The target is a sigma 54 modulation protein / S30EA ribosomal protein from Pirellulaceae.

Target sequence: MMLSTHFGNLEASPSVRSDVEDLLLAAVDRFRSRVRTVKVSVRDVNGPRGGIDKKCRCVVHLKKMAPIVIEDADQNYRNLFNRVAERVSYTLSQKVDRVQKKSRSKKSKGKSSELANRSPA

Starting nanobody, numbered sequentially along the chain: QVQLVESGGGLVQAGGSLRLSCAASGFTYRIDRMAWYRQAPGKEREWVAAIITGDGSTRYADSVKGRFTISRDNAKNTVYLQMNSLKPEDTAVYYCNVDEDDGIEWWYSYWGQGTQVTVSA

Modelled complex:
């Protein structure tokens, strides 16, 4: 499993970079055998309202599954990264459960009867 | 290779005008946002204005609203900052900033070298 972090139009201290990397590694740890890469992109958008000016995009590339993409925004980097990590963990958990449910269903149908000979691809 | 070439800075008396230009070239992906930032001596860099390429919308910091206008020349990939009614507190190095979105994983951000604007009383 590989993690990459890119800070776009804002300077990040080594401690800020370390914090987001630790949060996201922890968020995916339970599923690390299914995770190929975690890619994090962060930028400052400076909206006219002020306040919410930091954006994060996290892309989790998975083995044998479509990637997960989470985008979020906040004025505070700690709140932003905590919420992104929570959403990544939750979405990853749901995605894995959905695949396991489909896999068990196919095995059950295969044992009791022949599936339609249509190969799904 | 991405290049941002800034010009138009200089010395001007209070109440005067300047027009900054930033010629942008060498992008691989879609330019998503073009912006100006400034940094006065002893101060942190601050956002001044932005233009969103998708819908052409513009945004301004409160300190420059009504005095500065950001615009873009699509044919030349050039962004401008027209600065009117200049004040001594506008004295700063002005930086061009361009965001590129690969549409997949990364936001890339690029900065010019800066151009000095000095407004004398």
């Amino acid at each position: 499993m590989m993690l990459s972090t890119h800070f776009g139009n804002l300077e990040a201290s080594p401690s800020v970079r370390s914090d987001v990397e630790d949060l996201l590694l922890a968020a995916v740890d339970r599923f690390r055998s299914r995770v190929r890469t975690v890619k994090v992109s962060v930028r400052d958008v400076n909206g006219p309202r002020g306040g919410i000016d930091k954006k994060c995009r996290c892309v989790v590339h998975l083995k044998k599954m479509a990637p997960i993409v989470i985008e979020d925004a906040d004025q505070n980097y700690r709140n932003l990264f905590n919420r992104v990590a929570e959403r990544v963990s939750y979405t990853l958990s749901q995605k894995v459960d959905r695949v396991q449910k489909k896999s068990r269903s196919k095995k059950s149908k295969g044992k009791s009867s022949e599936l339609a000979n249509r190969s799904p691809a | 290779q991405v290049q941002l070439v800034e010009s138009g800075g200089g010395l001007v008396q209070a109440g005067g005008s300047l027009r900054l230009s930033c010629a942008a070239s060498g992008f691989t992906y879609r330019i998503d946002r073009m912006a100006w930032y400034r940094q006065a001596p002893g101060k942190e860099r601050e956002w001044v204005a932005a233009i969103i390429t998708g819908d052409g919308s513009t945004r301004y910091a409160d300190s420059v609203k009504g005095r500065f206008t950001i615009s873009r020349d699509n044919a030349k990939n050039t962004v401008y900052l027209q600065m009117n009614s200049l004040k001594p507190e506008d004295t700063a190095v002005y930086y061009c900033n361009v965001d590129e979105d690969d549409g997949i994983e990364w936001w890339y951000s690029y900065w010019g070298q800066g151009t000095q604007v000095t407004v004398s009383a």

Nothing here was measured: all structures and outcomes are computed predictions.

In round 1, the nanobody takes Asp32→Glu in CDR1 and Asp99→Trp in CDR3, and comes out far behind the starting design in the prediction. Both aspartates formed salt bridges with the target's Arg43, and the variant has no reliable pose. Glutamate keeps the charge on a longer arm, while tryptophan trades it for bulk; either could be responsible.

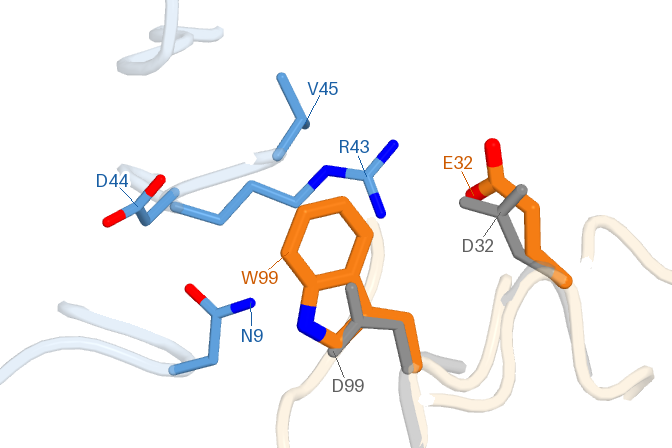
Asp32→Glu and Asp99→Trp overlaid on the earlier pose near target Arg43 and Asp44, with old side chains gray, new ones orange and target residues blue. In every panel, a dashed line is a polar contact in that particular model; a bond that most other predictions lack is treated as absent in the text.

Round 2 applies Glu105→Asp and Trp106→Tyr, both in CDR3, and the prediction puts the pair far ahead. Asp105 keeps the salt bridge to target Lys39 and the hydrogen bond to His61, but no longer rests against Val59. Tyr106 gives up target Ser4 while still covering His6, Lys39, Val40 and Ser41, and the nanobody's Trp107 now reaches Glu71. Smaller side chains of similar chemistry may settle better against these strands, though neither can be credited alone. Both are carried forward.

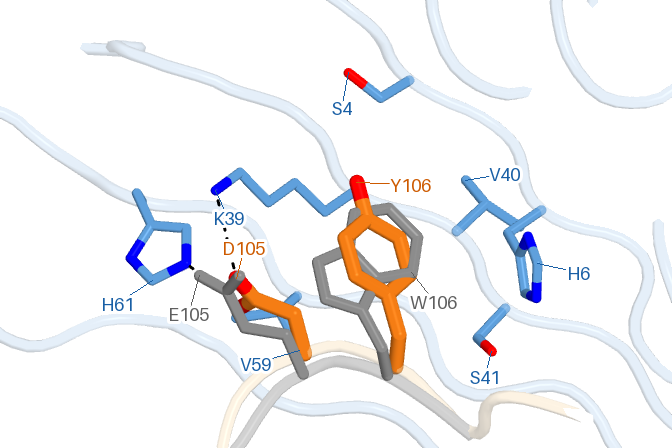
Glu105→Asp and Trp106→Tyr beside target His6, Lys39, Ser41 and His61.

Round 3 tries Asp105→Ala and Ser109→Asp in CDR3, and falls far behind the best design so far. No dependable pose emerges. Alanine cannot pair with target Lys39 or His61, and aspartate puts a charge where serine fitted against the target's Gly8–Asn9 loop.

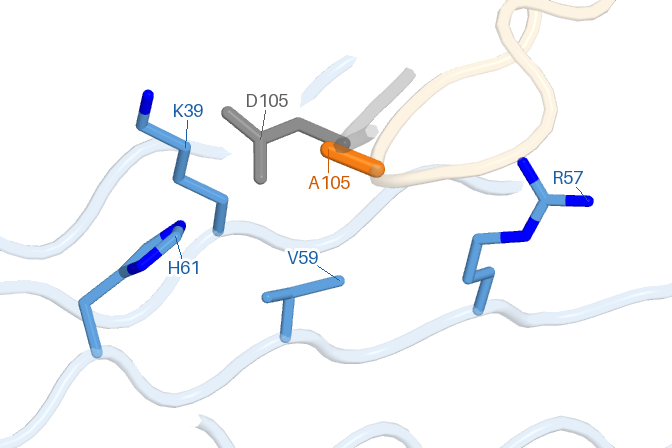
Asp105→Ala near target Lys39 and His61.

With Ile52→Asp in CDR2 and Asp99→Tyr, round 4 comes out ahead in the prediction. Ile52 only grazed target Val45, and Asp52 has no lasting contact. Tyr99 sacrifices the salt bridge to target Arg43 but lies against Asn9, Arg43 and Asp44, hydrogen bonding to Asp44 and to both the side chain and backbone of Asn9. The nanobody's Ser109 shifts its hydrogen bond from the Asn9 backbone to the side chain, and Trp111 also bonds to Asn9, while Arg33 and Tyr108 loosen their packing. This polar network plausibly explains the gain, although Tyr99 is not tested alone. Both substitutions are kept.

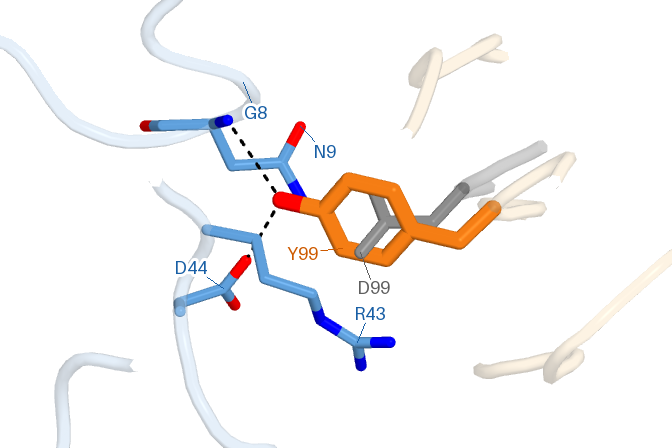
Asp99→Tyr among target Asn9, Arg43 and Asp44.

Ala50→Val in CDR2 and Tyr99→Leu leave round 5 far behind the new best design. Valine touches target Asn46 as alanine did. Leucine retains only the packing on Arg43, and the nanobody's Asn97, Ser109 and Trp111 all lose their hydrogen bonds to target Asn9. This suggests that tyrosine helps organize its neighbours.

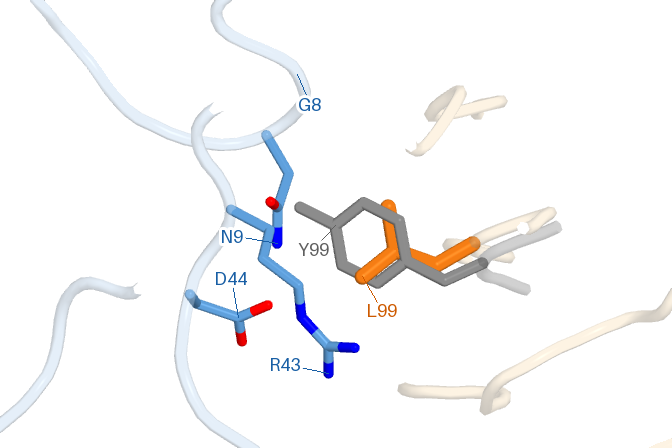
Tyr99→Leu near target Asn9, Arg43 and Asp44.

Round 6 combines Arg59→Asp in CDR2 with Trp107→Tyr in CDR3, and the prediction places it far behind. The pose becomes uncertain. Arg59 was hydrogen bonded to the backbone of target Asn46, a role aspartate is poorly suited to. Trp107 spread across target Ser41, Arg43, Lys55, Cys56, Arg57 and Glu71, a surface that a smaller ring may not cover.

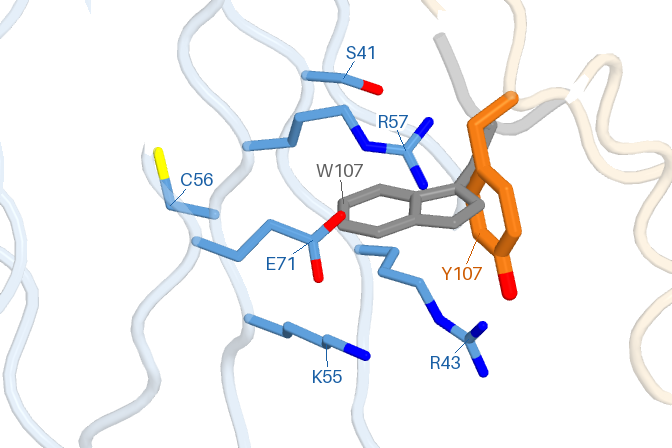
Trp107→Tyr overlaid on the earlier pose, near target Ser41, Arg43, Arg57 and Glu71.

In round 7, Arg33→Leu in CDR1 and Ala50→Tyr also come out far behind. Arg33 sat near the like charge of target Arg43 but hydrogen bonded to Asn46, which Ala50 also touched. Leucine cannot make that bond and tyrosine may crowd the loop, though without a trustworthy pose this is conjecture.

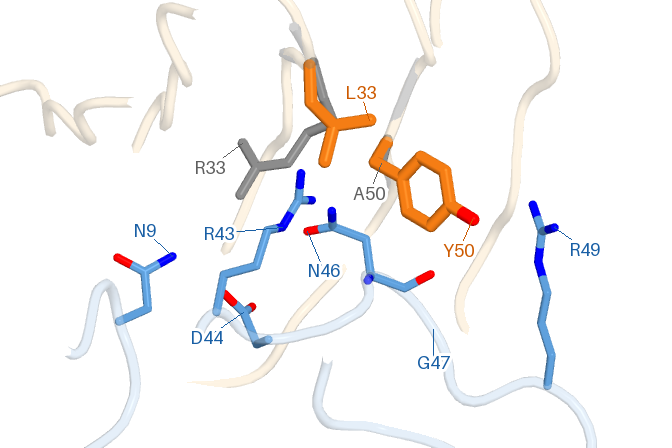
Arg33→Leu and Ala50→Tyr overlaid on the earlier pose, near target Arg43 and Asn46.

Round 8 brings Ile104→Leu and Tyr106→His to CDR3 and trails by a wide margin, with no settled pose. Ile104 only brushed target Val59 and His61. The likelier cause is histidine, a smaller, more polar ring for the patch around target His6 and Val40.

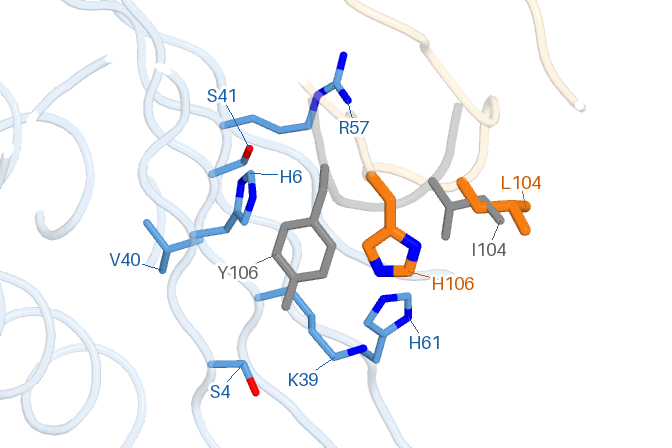
Ile104→Leu and Tyr106→His overlaid on the earlier pose, near target His6, Val40 and His61.

The prediction puts round 9, Tyr99→Ala with Tyr106→Phe, far behind. Phenylalanine covers the same target residues as tyrosine. Alanine, however, scarcely reaches target Arg43, and the nanobody's Ser109 and Trp111 again lose their bonds to Asn9, which points toward position 99.

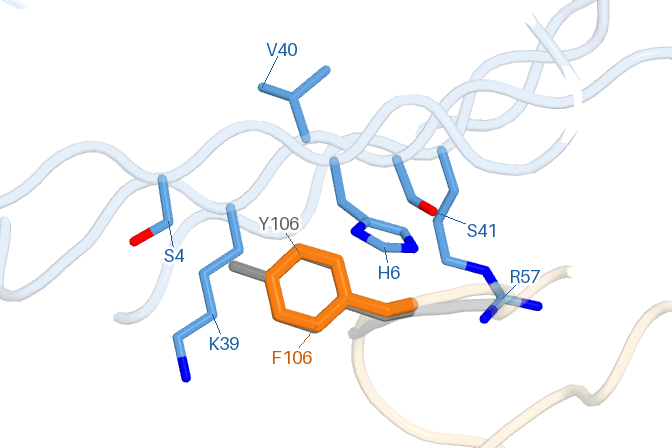
Tyr106→Phe against target His6, Lys39, Val40 and Ser41.

Round 10 pairs Arg59→Thr with Asn97→Asp in CDR3 and lands far behind. Threonine hardly reaches target Asn46. Asp97 still bonds to target Asn9, but the pose shifts, and the nanobody's Tyr99 loses its bonds to Asp44 and the Asn9 backbone. Either the lost anchor or the added charge might cause the movement.

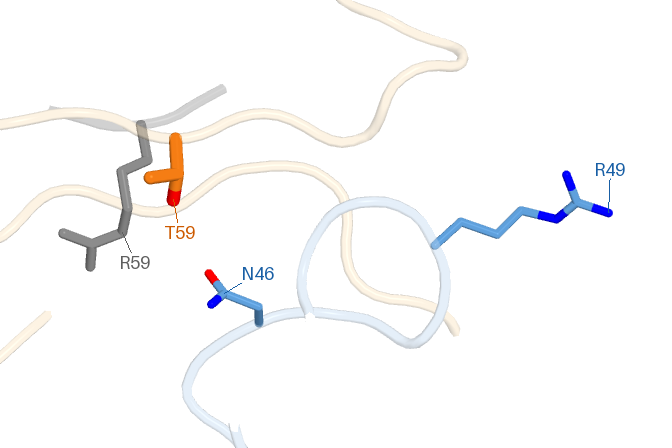
Arg59→Thr near target Asn46 and Arg49.

Asp101→Asn and Ile104→Val, both in CDR3, put round 11 far behind in the prediction. The variant cannot be placed reliably. Asparagine keeps aspartate's shape without the charge that paired with target Arg57; since Ile104 contributed little contact, that salt bridge is the stronger suspect.

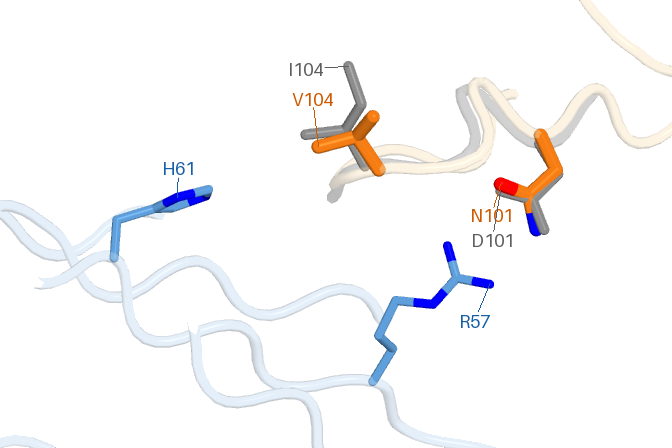
Asp101→Asn and Ile104→Val overlaid on the earlier pose, near target Arg57 and His61.

Round 12, with Asp101→Lys and Tyr106→Met, comes out far behind too, and lacks a credible pose. Lysine would face target Arg57 with a like charge, and methionine replaces a flat ring with a flexible chain.

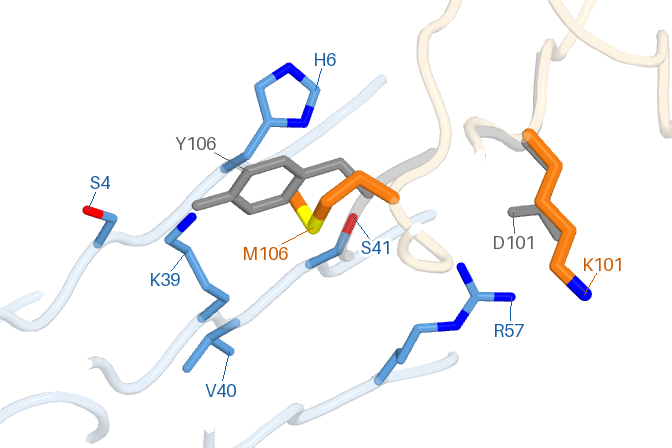
Asp101→Lys and Tyr106→Met overlaid on the earlier pose, near target His6, Lys39 and Arg57.

For round 13 the substitutions are Ile104→Leu and Tyr106→Arg, and the design drops far behind. Again the pose is unresolved. Arginine would bring positive charge beside target Lys39, where tyrosine offered a neutral face.

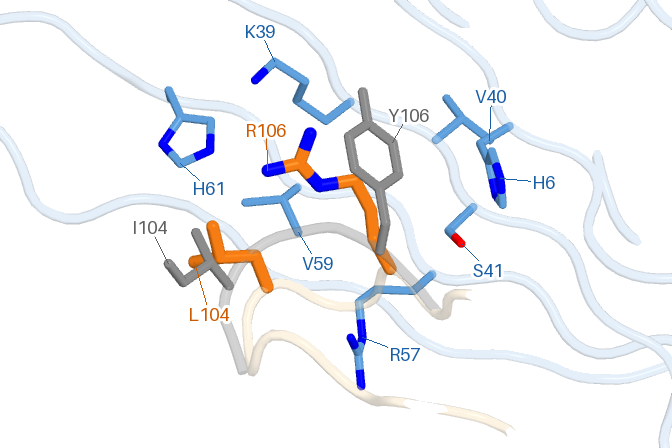
Ile104→Leu and Tyr106→Arg overlaid on the earlier pose, near target Lys39, Arg57 and His61.

Round 14 joins Ala35→Asp in CDR1 to Tyr106→Phe, and finishes far behind in the prediction. Phenylalanine once more preserves the ring's contacts. Ala35 lightly touched target Asn46, whereas Asp35 sits close to target Asp44. Repulsion is a reasonable explanation, but a cost from losing the tyrosine hydroxyl cannot be excluded.

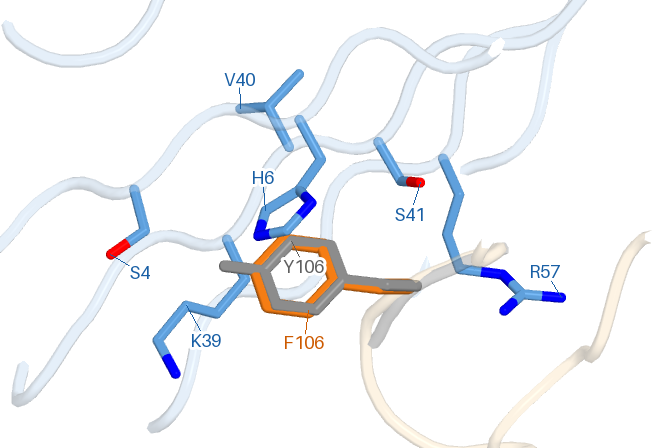
Tyr106→Phe beside target His6, Lys39, Val40 and Ser41.

Ala50→Tyr and Tyr99→Arg send round 15 far behind, without a convincing pose. The first adds bulk against target Asn46. The second removes the ring that linked target Asn9 and Asp44, and would place a positive charge near Arg43.

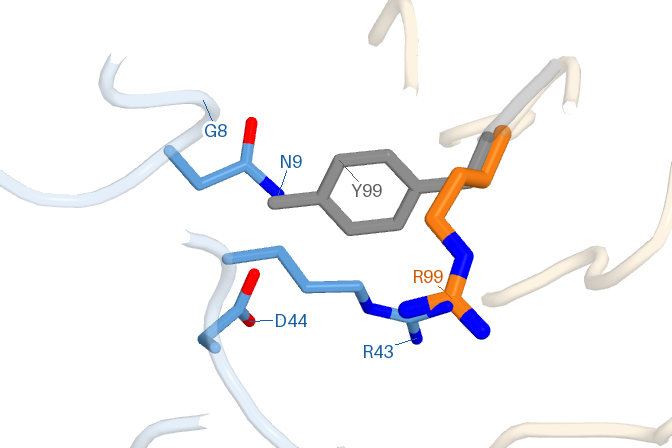
Tyr99→Arg overlaid on the earlier pose, near target Asn9, Arg43 and Asp44.

Round 16 introduces Tyr106→Ile and Ser109→Gly, which the prediction leaves far behind. Isoleucine holds only target His6, losing Lys39, Val40 and Ser41, while glycine has no hydroxyl for Asn9. The nanobody's Trp107 also loses its backbone bond to His6, and Trp111 its bond to Asn9, so both patches appear to loosen.

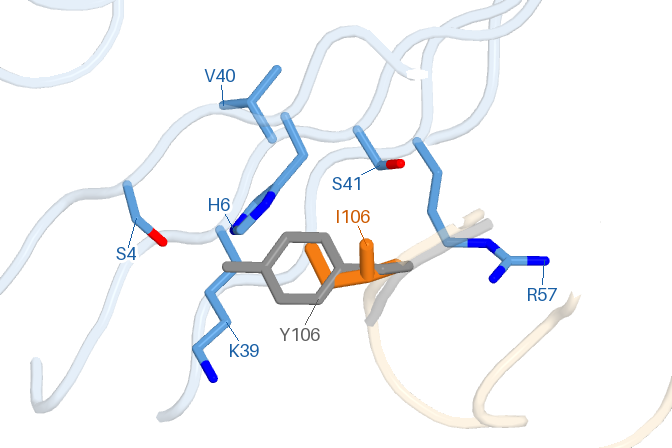
Tyr106→Ile near target His6, Lys39, Val40 and Ser41.

In round 17, Arg33→Leu with Ile104→Leu comes out far behind. The leucines pack against target Val45 and Val59, respectively, but position 33 no longer bonds to Asn46, and the nanobody's Tyr99 parts from Asp44. The new hydrophobic contacts, and a bond from Tyr106 to target Ser4, apparently do not compensate.

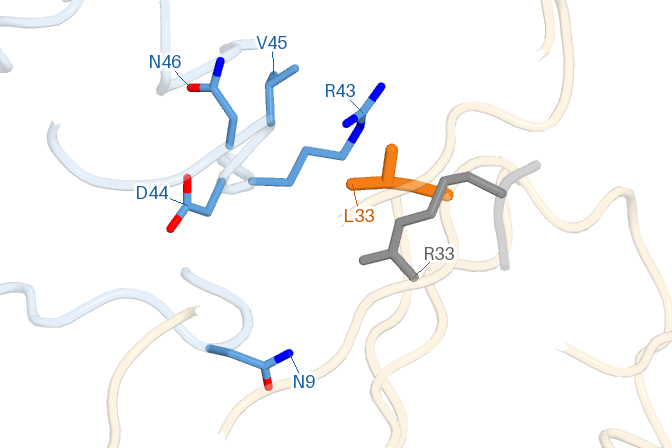
Arg33→Leu near target Arg43, Val45 and Asn46.

Round 18 makes Tyr99→Trp and Tyr108→Thr in CDR3, and the prediction sets it far behind. Threonine packs on target His6, which Tyr108 only skimmed. Tryptophan rests on target Leu10 and Arg43 but makes none of tyrosine's hydrogen bonds, and the nanobody's Asn97 and Trp111 lose theirs to Asn9. An aromatic ring alone seems insufficient here.

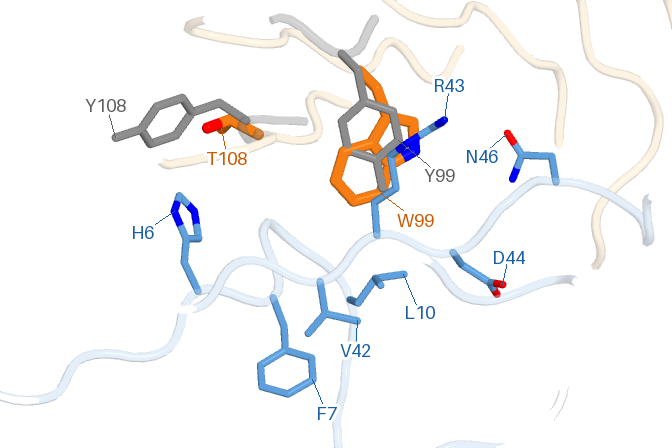
Tyr99→Trp and Tyr108→Thr near target His6, Leu10, Arg43 and Asp44.

The best design overall is that of round 4, carrying Ile52→Asp, Asp99→Tyr, Glu105→Asp and Trp106→Tyr. It comes out far ahead of the start, with a confidently predicted interface.

Final sequence: QVQLVESGGGLVQAGGSLRLSCAASGFTYRIDRMAWYRQAPGKEREWVAAIDTGDGSTRYADSVKGRFTISRDNAKNTVYLQMNSLKPEDTAVYYCNVYEDDGIDYWYSYWGQGTQVTVSA

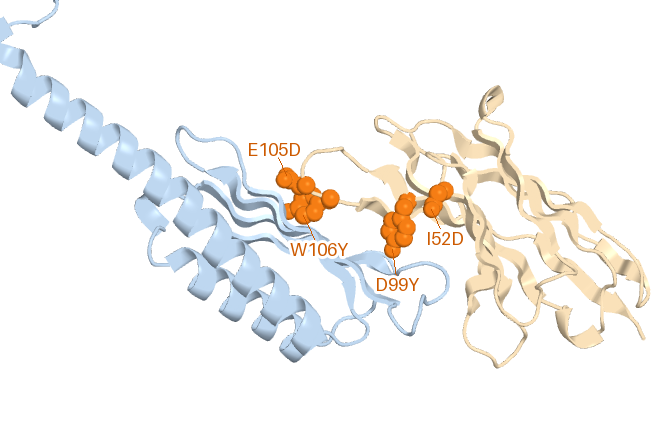
The final complex, with the target pale blue, the nanobody pale orange and side chains that differ from the start as orange spheres.

Because substitutions came in pairs, the preferences of single positions are inferences. The predictions favor a binder that covers the target's strands with aromatic rings: tyrosine at 106 over His6 and Lys39 to Ser41, and tryptophan at 107 across Ser41, Arg43 and Lys55 to Arg57. They favor aspartates at nanobody positions 32, 101 and 105, facing target Arg43, Arg57 and Lys39. Tyrosine at 99 links target Asn9 and Asp44, supported at Asn9 by the nanobody's Asn97, Ser109 and Trp111. Target Asn46 is best met by arginines at 33 and 59, a small residue at 50, and framework Tyr37 and Trp47. The predictions disfavor positive charge at 101 or 106, an acid at 35 near target Asp44, a non-aromatic residue at 106, and trading the hydrogen bonds around target Asn9, Asp44 and Asn46 for hydrophobic contact.